# Nanobody mutations against the TnpV protein

Target, the TnpV protein from Micrococcaceae: MNTYGKFAQEAWKTTAPAEYALIPDPVQWFEALGEEAAQRVGELMMELAGPDPAGEAYLEKVGRLNASKMQAEEIVRAEMLTPDPSVQQEPEEDEEESGVTQMLRVVEQINREDRAYWDEVARQEAEQD

Starting nanobody, numbered sequentially along the chain: EVQLVESGGGLVQAGGSLRLSCAASGSISSATAVGWYRQAPGKQRVVVASIFRGGSTYYSNSVKGRFTISRDNAKNTVYLQMNSLKPEDTAVYYCWLLATGPRFYWGQGTQVTVSS

Predicted complex (target, then binder):
Amino acid sequence: MNTYGKFAQEAWKTTAPAEYALIPDPVQWFEALGEEAAQRVGELMMELAGPDPAGEAYLEKVGRLNASKMQAEEIVRAEMLTPDPSVQQEPEEDEEESGVTQMLRVVEQINREDRAYWDEVARQEAEQD
Amino acid sequence: EVQLVESGGGLVQAGGSLRLSCAASGSISSATAVGWYRQAPGKQRVVVASIFRGGSTYYSNSVKGRFTISRDNAKNTVYLQMNSLKPEDTAVYYCWLLATGPRFYWGQGTQVTVSS
């Protein structure tokens, strides 16, 4: 498990123990999260560093890339790896009916698509026989 | 604020298949992870499958090889294809989403019952 996965696992144990308890194989799960974090750090590092400046010396490039990596790591730790213990679940929407109505339409579409999916599976099975 | 609604549960014979769907009211493309957990009667809640933003997946050992998680970012929907179902898979299945922050959201659940 990489350092991002180890960091996240310890942060979750400490600050989100109820969510941590949901994971039956935490080593495997946090190993996957750590790999996602490493990929994200690599992407952000390249974005933050930008193209190489003209005439850049080797040590200048090393310093710039290290600074970009440190900045990317701070973003990734904050966005992906550190649970927010102050998360609240209060419903604030006076317009819940419009959101609920949209959700119900999506659910109806999913149900229609699921029915069509299973109808297609049954048709294909009948054709194969 | 994200709301999650599960569908596709039901009664199925052992060896059968079901496809669960989870509609999200917010964008799932920016979520760190989305997934499913289940709770069987008298048991603790356990994560069975997760899919991360970059596409990597996690499956618990009890479902690996039989369940497949997927998502459709354009529809803000997460799917769980459940094959080769066993009576031990009988549970309420809940969709969950790990937003940036990170923040957790969960749905109301859908019942899956596998008869012998």

All structures and binding outcomes here were predicted by computation, not measured.

## CDR2 and CDR3 side chains

Trial 1 combined Y59K in CDR2 with L98Q in CDR3, and the predicted effect was strongly negative. The binder's Tyr59 had only grazed target Gln28, while Leu98 had rested against target Trp12. The variant could not be placed reliably on the target. A polar glutamine may have suited Trp12 less than leucine did, but neither mutation was tried alone.

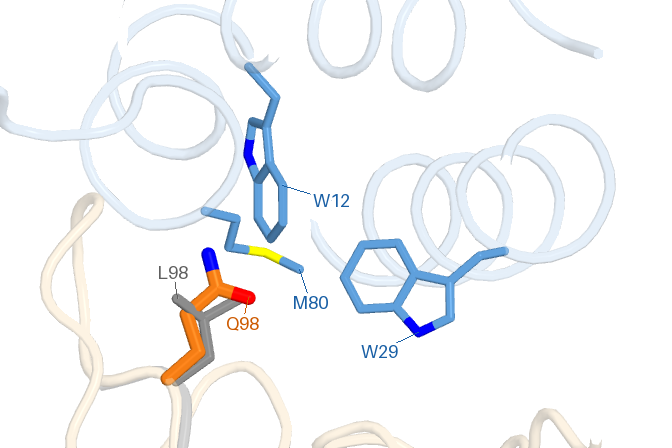
L98Q with target Trp12, Trp29 and Met80, showing the old side chain in gray, the new one in orange and target residues in blue. Throughout, dashed lines are the polar contacts of just the one model drawn; the description keeps to bonds found in a majority of the models.

In trial 2, the CDR2 mutation F52M had a negative predicted effect. The binder's Phe52 had lain against a helical patch made of target Trp29, Ala32, Leu33 and Glu36, and with methionine the binding mode was uncertain. Methionine is also hydrophobic, so the loss suggested that the flat, rigid ring mattered.

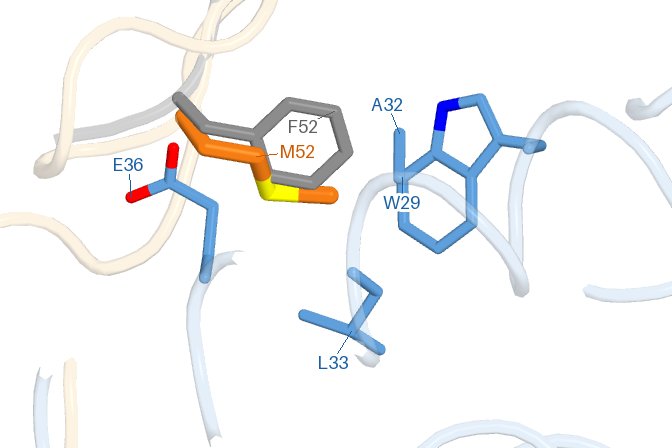
F52M beside target Trp29, Ala32, Leu33 and Glu36.

Y59G, in trial 3, was predicted to be about neutral and was not kept. Glycine made no lasting contact with the target, but the tyrosine had only brushed target Gln28, so there was probably little to lose.

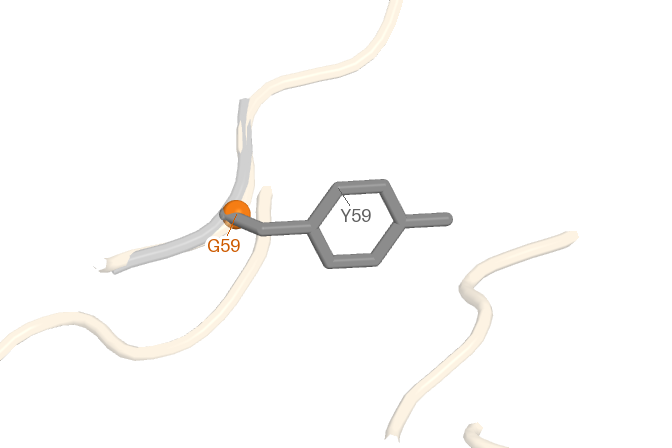
Y59G, with no target residue near enough to be drawn.

Trial 4 tried F52L, with a large negative predicted effect. No dependable model of the complex emerged, leaving the leucine's contacts unknown. Its short, branched side chain may have been a poor match for the surface that the ring had covered around target Trp29 and Leu33. The starting design remained the running best.

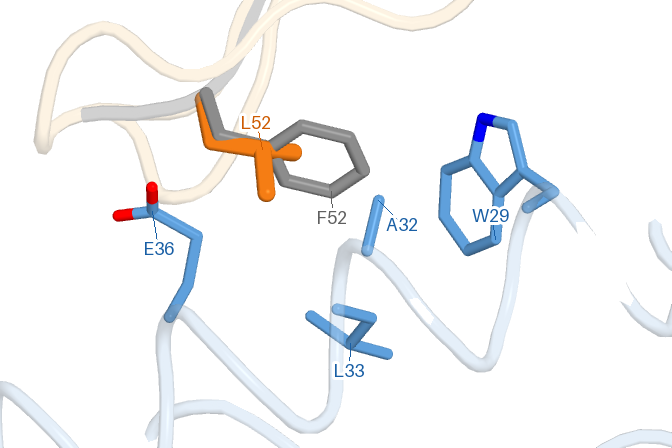
F52L with target Trp29, Ala32, Leu33 and Glu36.

## CDR2 and the target surface from Pro24 to Glu43

For S56R, in trial 5, the predicted effect was strongly positive. The binder's Ser56 had scarcely reached target Ala32. Arginine lay along target Glu35 and Glu36, formed a salt bridge with Glu36 and hydrogen-bonded to Gln39. Its length and positive charge likely suited this acidic stretch of helix. The binder's framework residue Val47 also gained contact with target Ile23, and the variant became the running best.

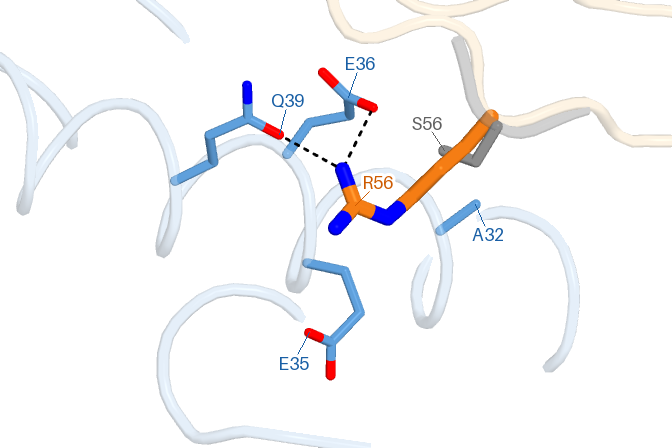
S56R with target Ala32, Glu35, Glu36 and Gln39.

Trial 6 added F52Y to that design and came out strongly negative in the prediction. Although tyrosine kept the ring that had covered target Trp29, Ala32, Leu33 and Glu36, the variant had no well-defined position on the target. The patch may have lacked either the room or a hydrogen-bond partner for the extra hydroxyl.

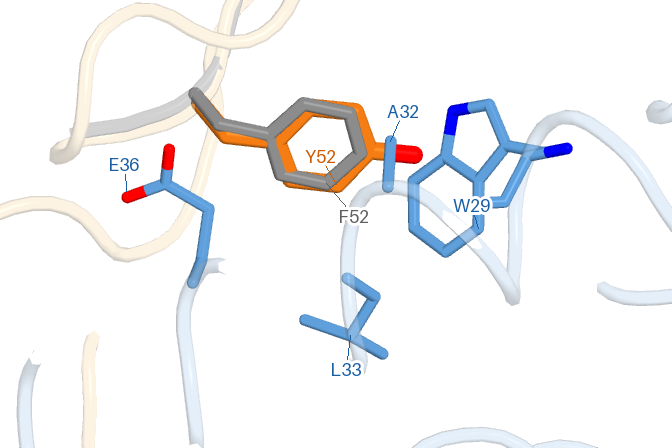
F52Y next to target Trp29, Ala32, Leu33 and Glu36.

Trial 7 paired F52G with Y58N, and a large negative effect was predicted. The binder's Tyr58 had hydrogen-bonded to both the backbone and side chain of target Asp25 while lying against Asp25, Gln28 and Trp29. The new contacts could not be modelled with confidence. Removing two rings that had both touched target Trp29 was a plausible cause, though their shares could not be separated.

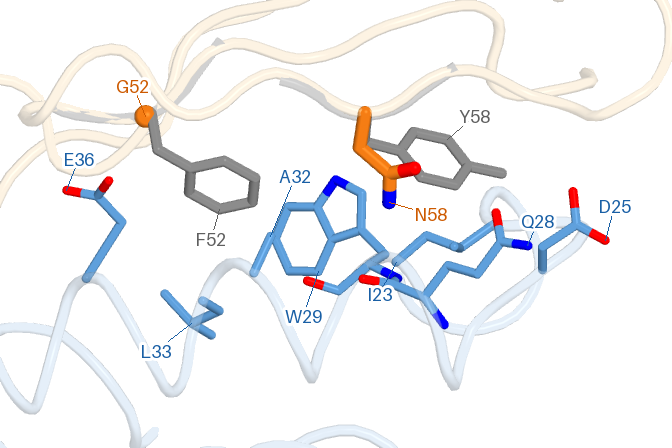
F52G and Y58N with target residues including Asp25, Gln28, Trp29 and Leu33.

The predicted effect of G54Y in trial 8 was positive. The binder's Gly54 had offered only a backbone hydrogen bond to target Glu36. Tyrosine kept that bond, spread across target Glu36, Gln39, Arg40 and Glu43, and hydrogen-bonded to Glu43. The neighboring binder residue Arg53 also gained a backbone hydrogen bond to target Glu36. A broad ring with a polar tip appeared to extend the interface along the helix, and G54Y joined S56R in the running best.

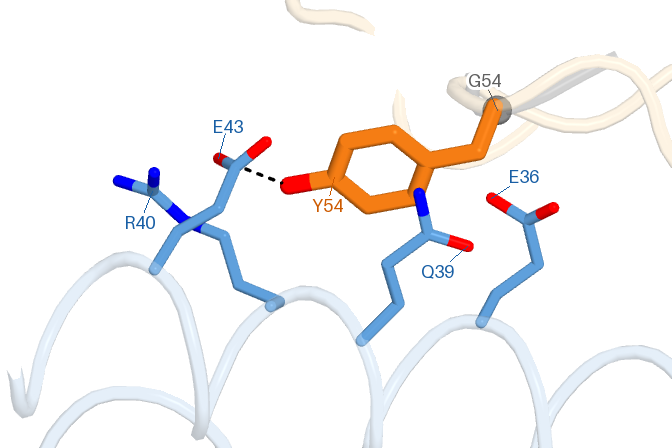
G54Y with target Glu36, Gln39, Arg40 and Glu43.

S50G and Y58F came together in trial 9, with a strongly negative predicted effect. Each removed a hydroxyl from the binder: Gly50 lost the serine's hydrogen bond to target Trp29, and Phe58 lost both bonds to target Asp25, although its ring touched Pro24, Gln28 and Trp29. The binder shifted, its Thr32 left target Met80, and its Pro102 lost a backbone hydrogen bond with target Asp84. One or both hydroxyls may have helped hold the nanobody in register.

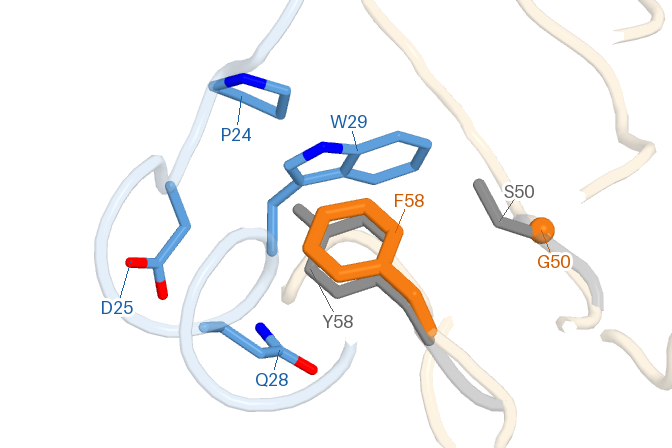
S50G and Y58F with target Pro24, Asp25, Gln28 and Trp29.

Trial 10 introduced Y54N, for which the prediction was sharply negative. Asparagine kept the backbone hydrogen bond and contact with target Glu36 but no longer reached Gln39, Arg40 or Glu43. The binder moved, and its Arg53 exchanged a backbone bond to target Glu36 and contact with Arg40 for salt bridges to Glu36 and Glu43. The new charge pairs apparently did not make up for the surface that tyrosine had covered.

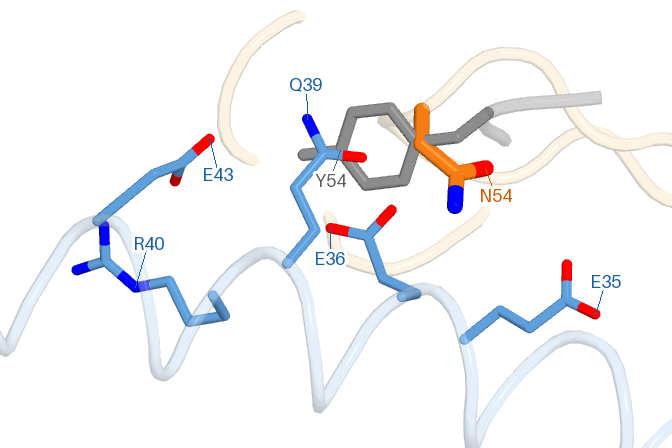
Y54N with target Glu35, Glu36, Gln39, Arg40 and Glu43.

With R56T, trial 11 gave a negative predicted effect. Threonine touched target Ala32 and Glu36 and hydrogen-bonded to Glu36, but the salt bridge, the contact with Glu35 and the bond to Gln39 were gone, and the binder sat differently. A short, neutral side chain seemed able to do only part of the arginine's work, and Arg56 stayed in the running best.

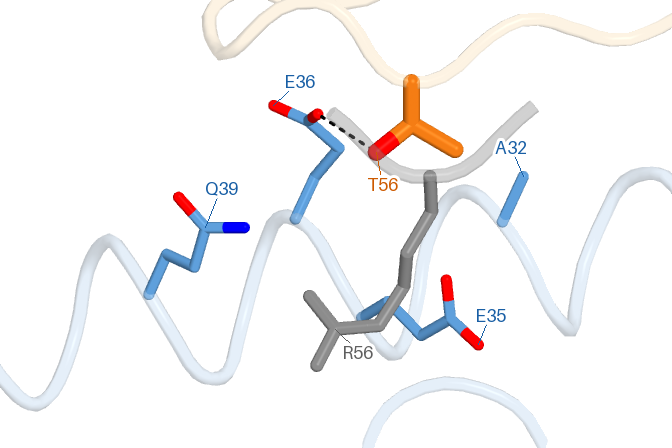
R56T beside target Ala32, Glu35, Glu36 and Gln39.

Y54S followed in trial 12, and its predicted effect was negative. Serine hydrogen-bonded to target Glu36 through both backbone and side chain but lost the ring's packing. Among other changes, the binder's Arg53 gained a salt bridge with target Glu43, while its Arg56 lost packing against target Glu36 and the bond to Gln39. This suggested that the tyrosine, which was retained, also helped to position Arg56.

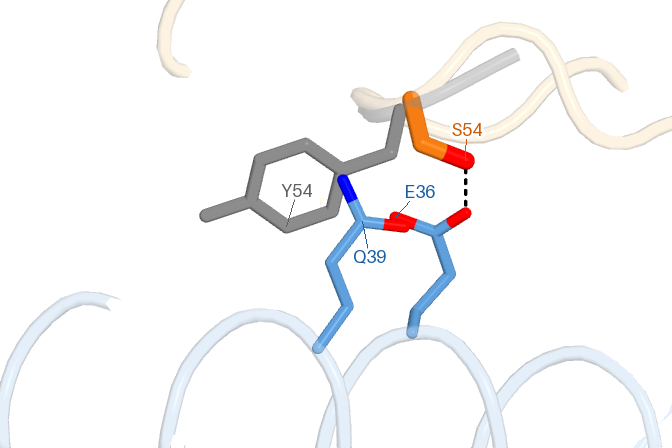
Y54S with target Glu36 and Gln39.

## CDR1 and CDR3 near target Met80

Trial 13 combined T32I in CDR1 with P102V in CDR3, and the predicted effect was positive. The binder's Ile32 rested on target Met80, as threonine had. Val102 kept the proline's contacts with target Met80, Thr82 and Pro83 and added Trp12 and Leu81, while giving up the backbone hydrogen bond with Asp84. Elsewhere, binder Asn61 gained a hydrogen bond to target Asp25, and binder Arg53 stopped packing against target Arg40. Fuller coverage of a largely hydrophobic patch may have explained the gain, but neither mutation was isolated. Both entered the running best.

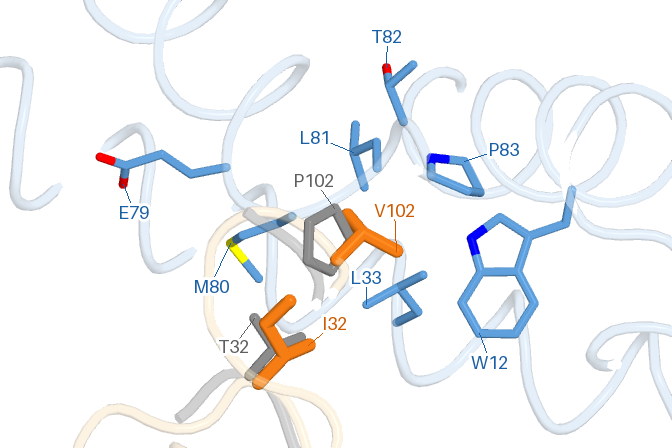
T32I and P102V with target residues including Trp12, Met80, Leu81, Thr82 and Pro83.

## CDR2 near target Gln28 and Glu43

In trial 14, Y59F had an essentially neutral predicted effect and was not carried forward. The binder's Tyr59 had skimmed target Asp25 and Gln28, and phenylalanine skimmed only Gln28. The binder shifted and its Lys64 gained a hydrogen bond to target Gln28, with no evident net benefit. Tolerance of both glycine and phenylalanine here hinted that L98Q had caused the loss in trial 1, although harm from lysine at position 59 remained possible.

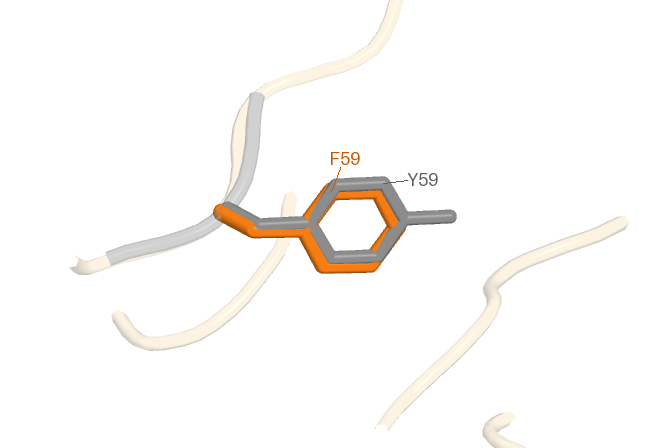
Y59F, with no target residue close enough to be shown.

A negative effect was predicted for Y54R in trial 15. Arginine kept the backbone hydrogen bond to target Glu36 and formed salt bridges with Glu36 and Glu43, but no longer lay against Arg40 or Glu43. As the binder moved, its Arg53 lost the backbone bond to target Glu36, and its Arg56 lost packing against target Glu35 and Glu36. At this position, the tyrosine's shape seemed to count for more than complementary charge.

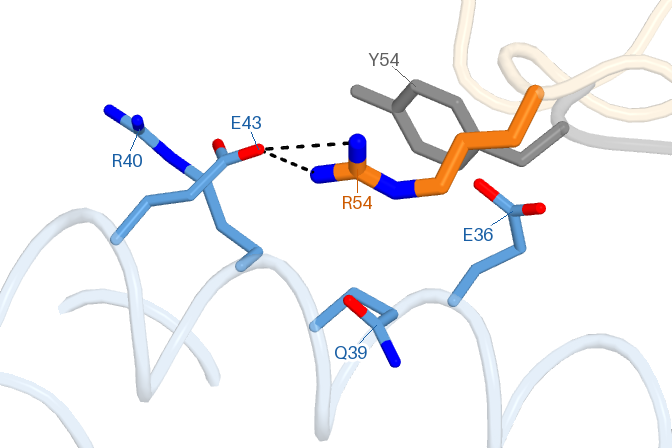
Y54R with target Glu36, Gln39, Arg40 and Glu43.

## The whole interface

The best design overall came from trial 13 and carried T32I, G54Y, S56R and P102V. Their combined predicted effect relative to the start was strongly positive, and the interface was modelled with confidence.

Final nanobody: EVQLVESGGGLVQAGGSLRLSCAASGSISSAIAVGWYRQAPGKQRVVVASIFRYGRTYYSNSVKGRFTISRDNAKNTVYLQMNSLKPEDTAVYYCWLLATGVRFYWGQGTQVTVSS

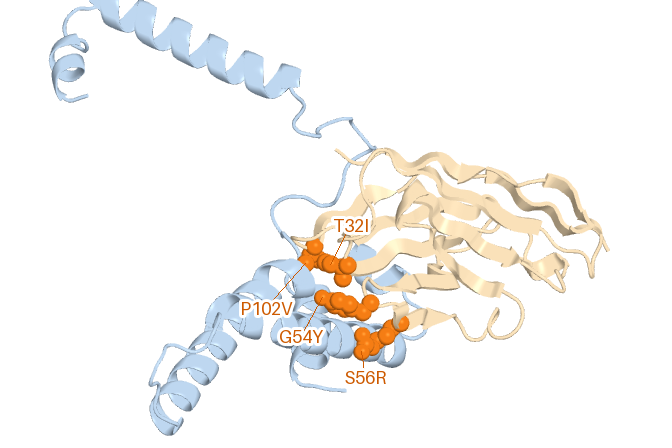
The final complex, with the target in pale blue, the binder in pale orange and the side chains that differ from the start as orange spheres.

The predictions favored a binder whose CDR2 followed the target helix from Gln28 to Glu43. That meant phenylalanine at binder position 52 for the patch around target Trp29 and Leu33, tyrosine at 54 to span target Glu36 to Glu43, and a long, positive arginine at 56 to pair with target Glu35 and Glu36. They also favored keeping the hydroxyls of binder Ser50 and Tyr58 for target Trp29 and Asp25, and placing hydrophobic side chains at binder positions 32, 98 and 102 against the surface around target Trp12 and Met80. The evidence for those five positions came only from paired mutations.

Binder position 59 contributed little. The predictions argued against replacing Phe52, even with similar side chains, against shortening Arg56 to threonine, and against trading the Tyr54 ring for a small polar residue or arginine, even when new salt bridges formed.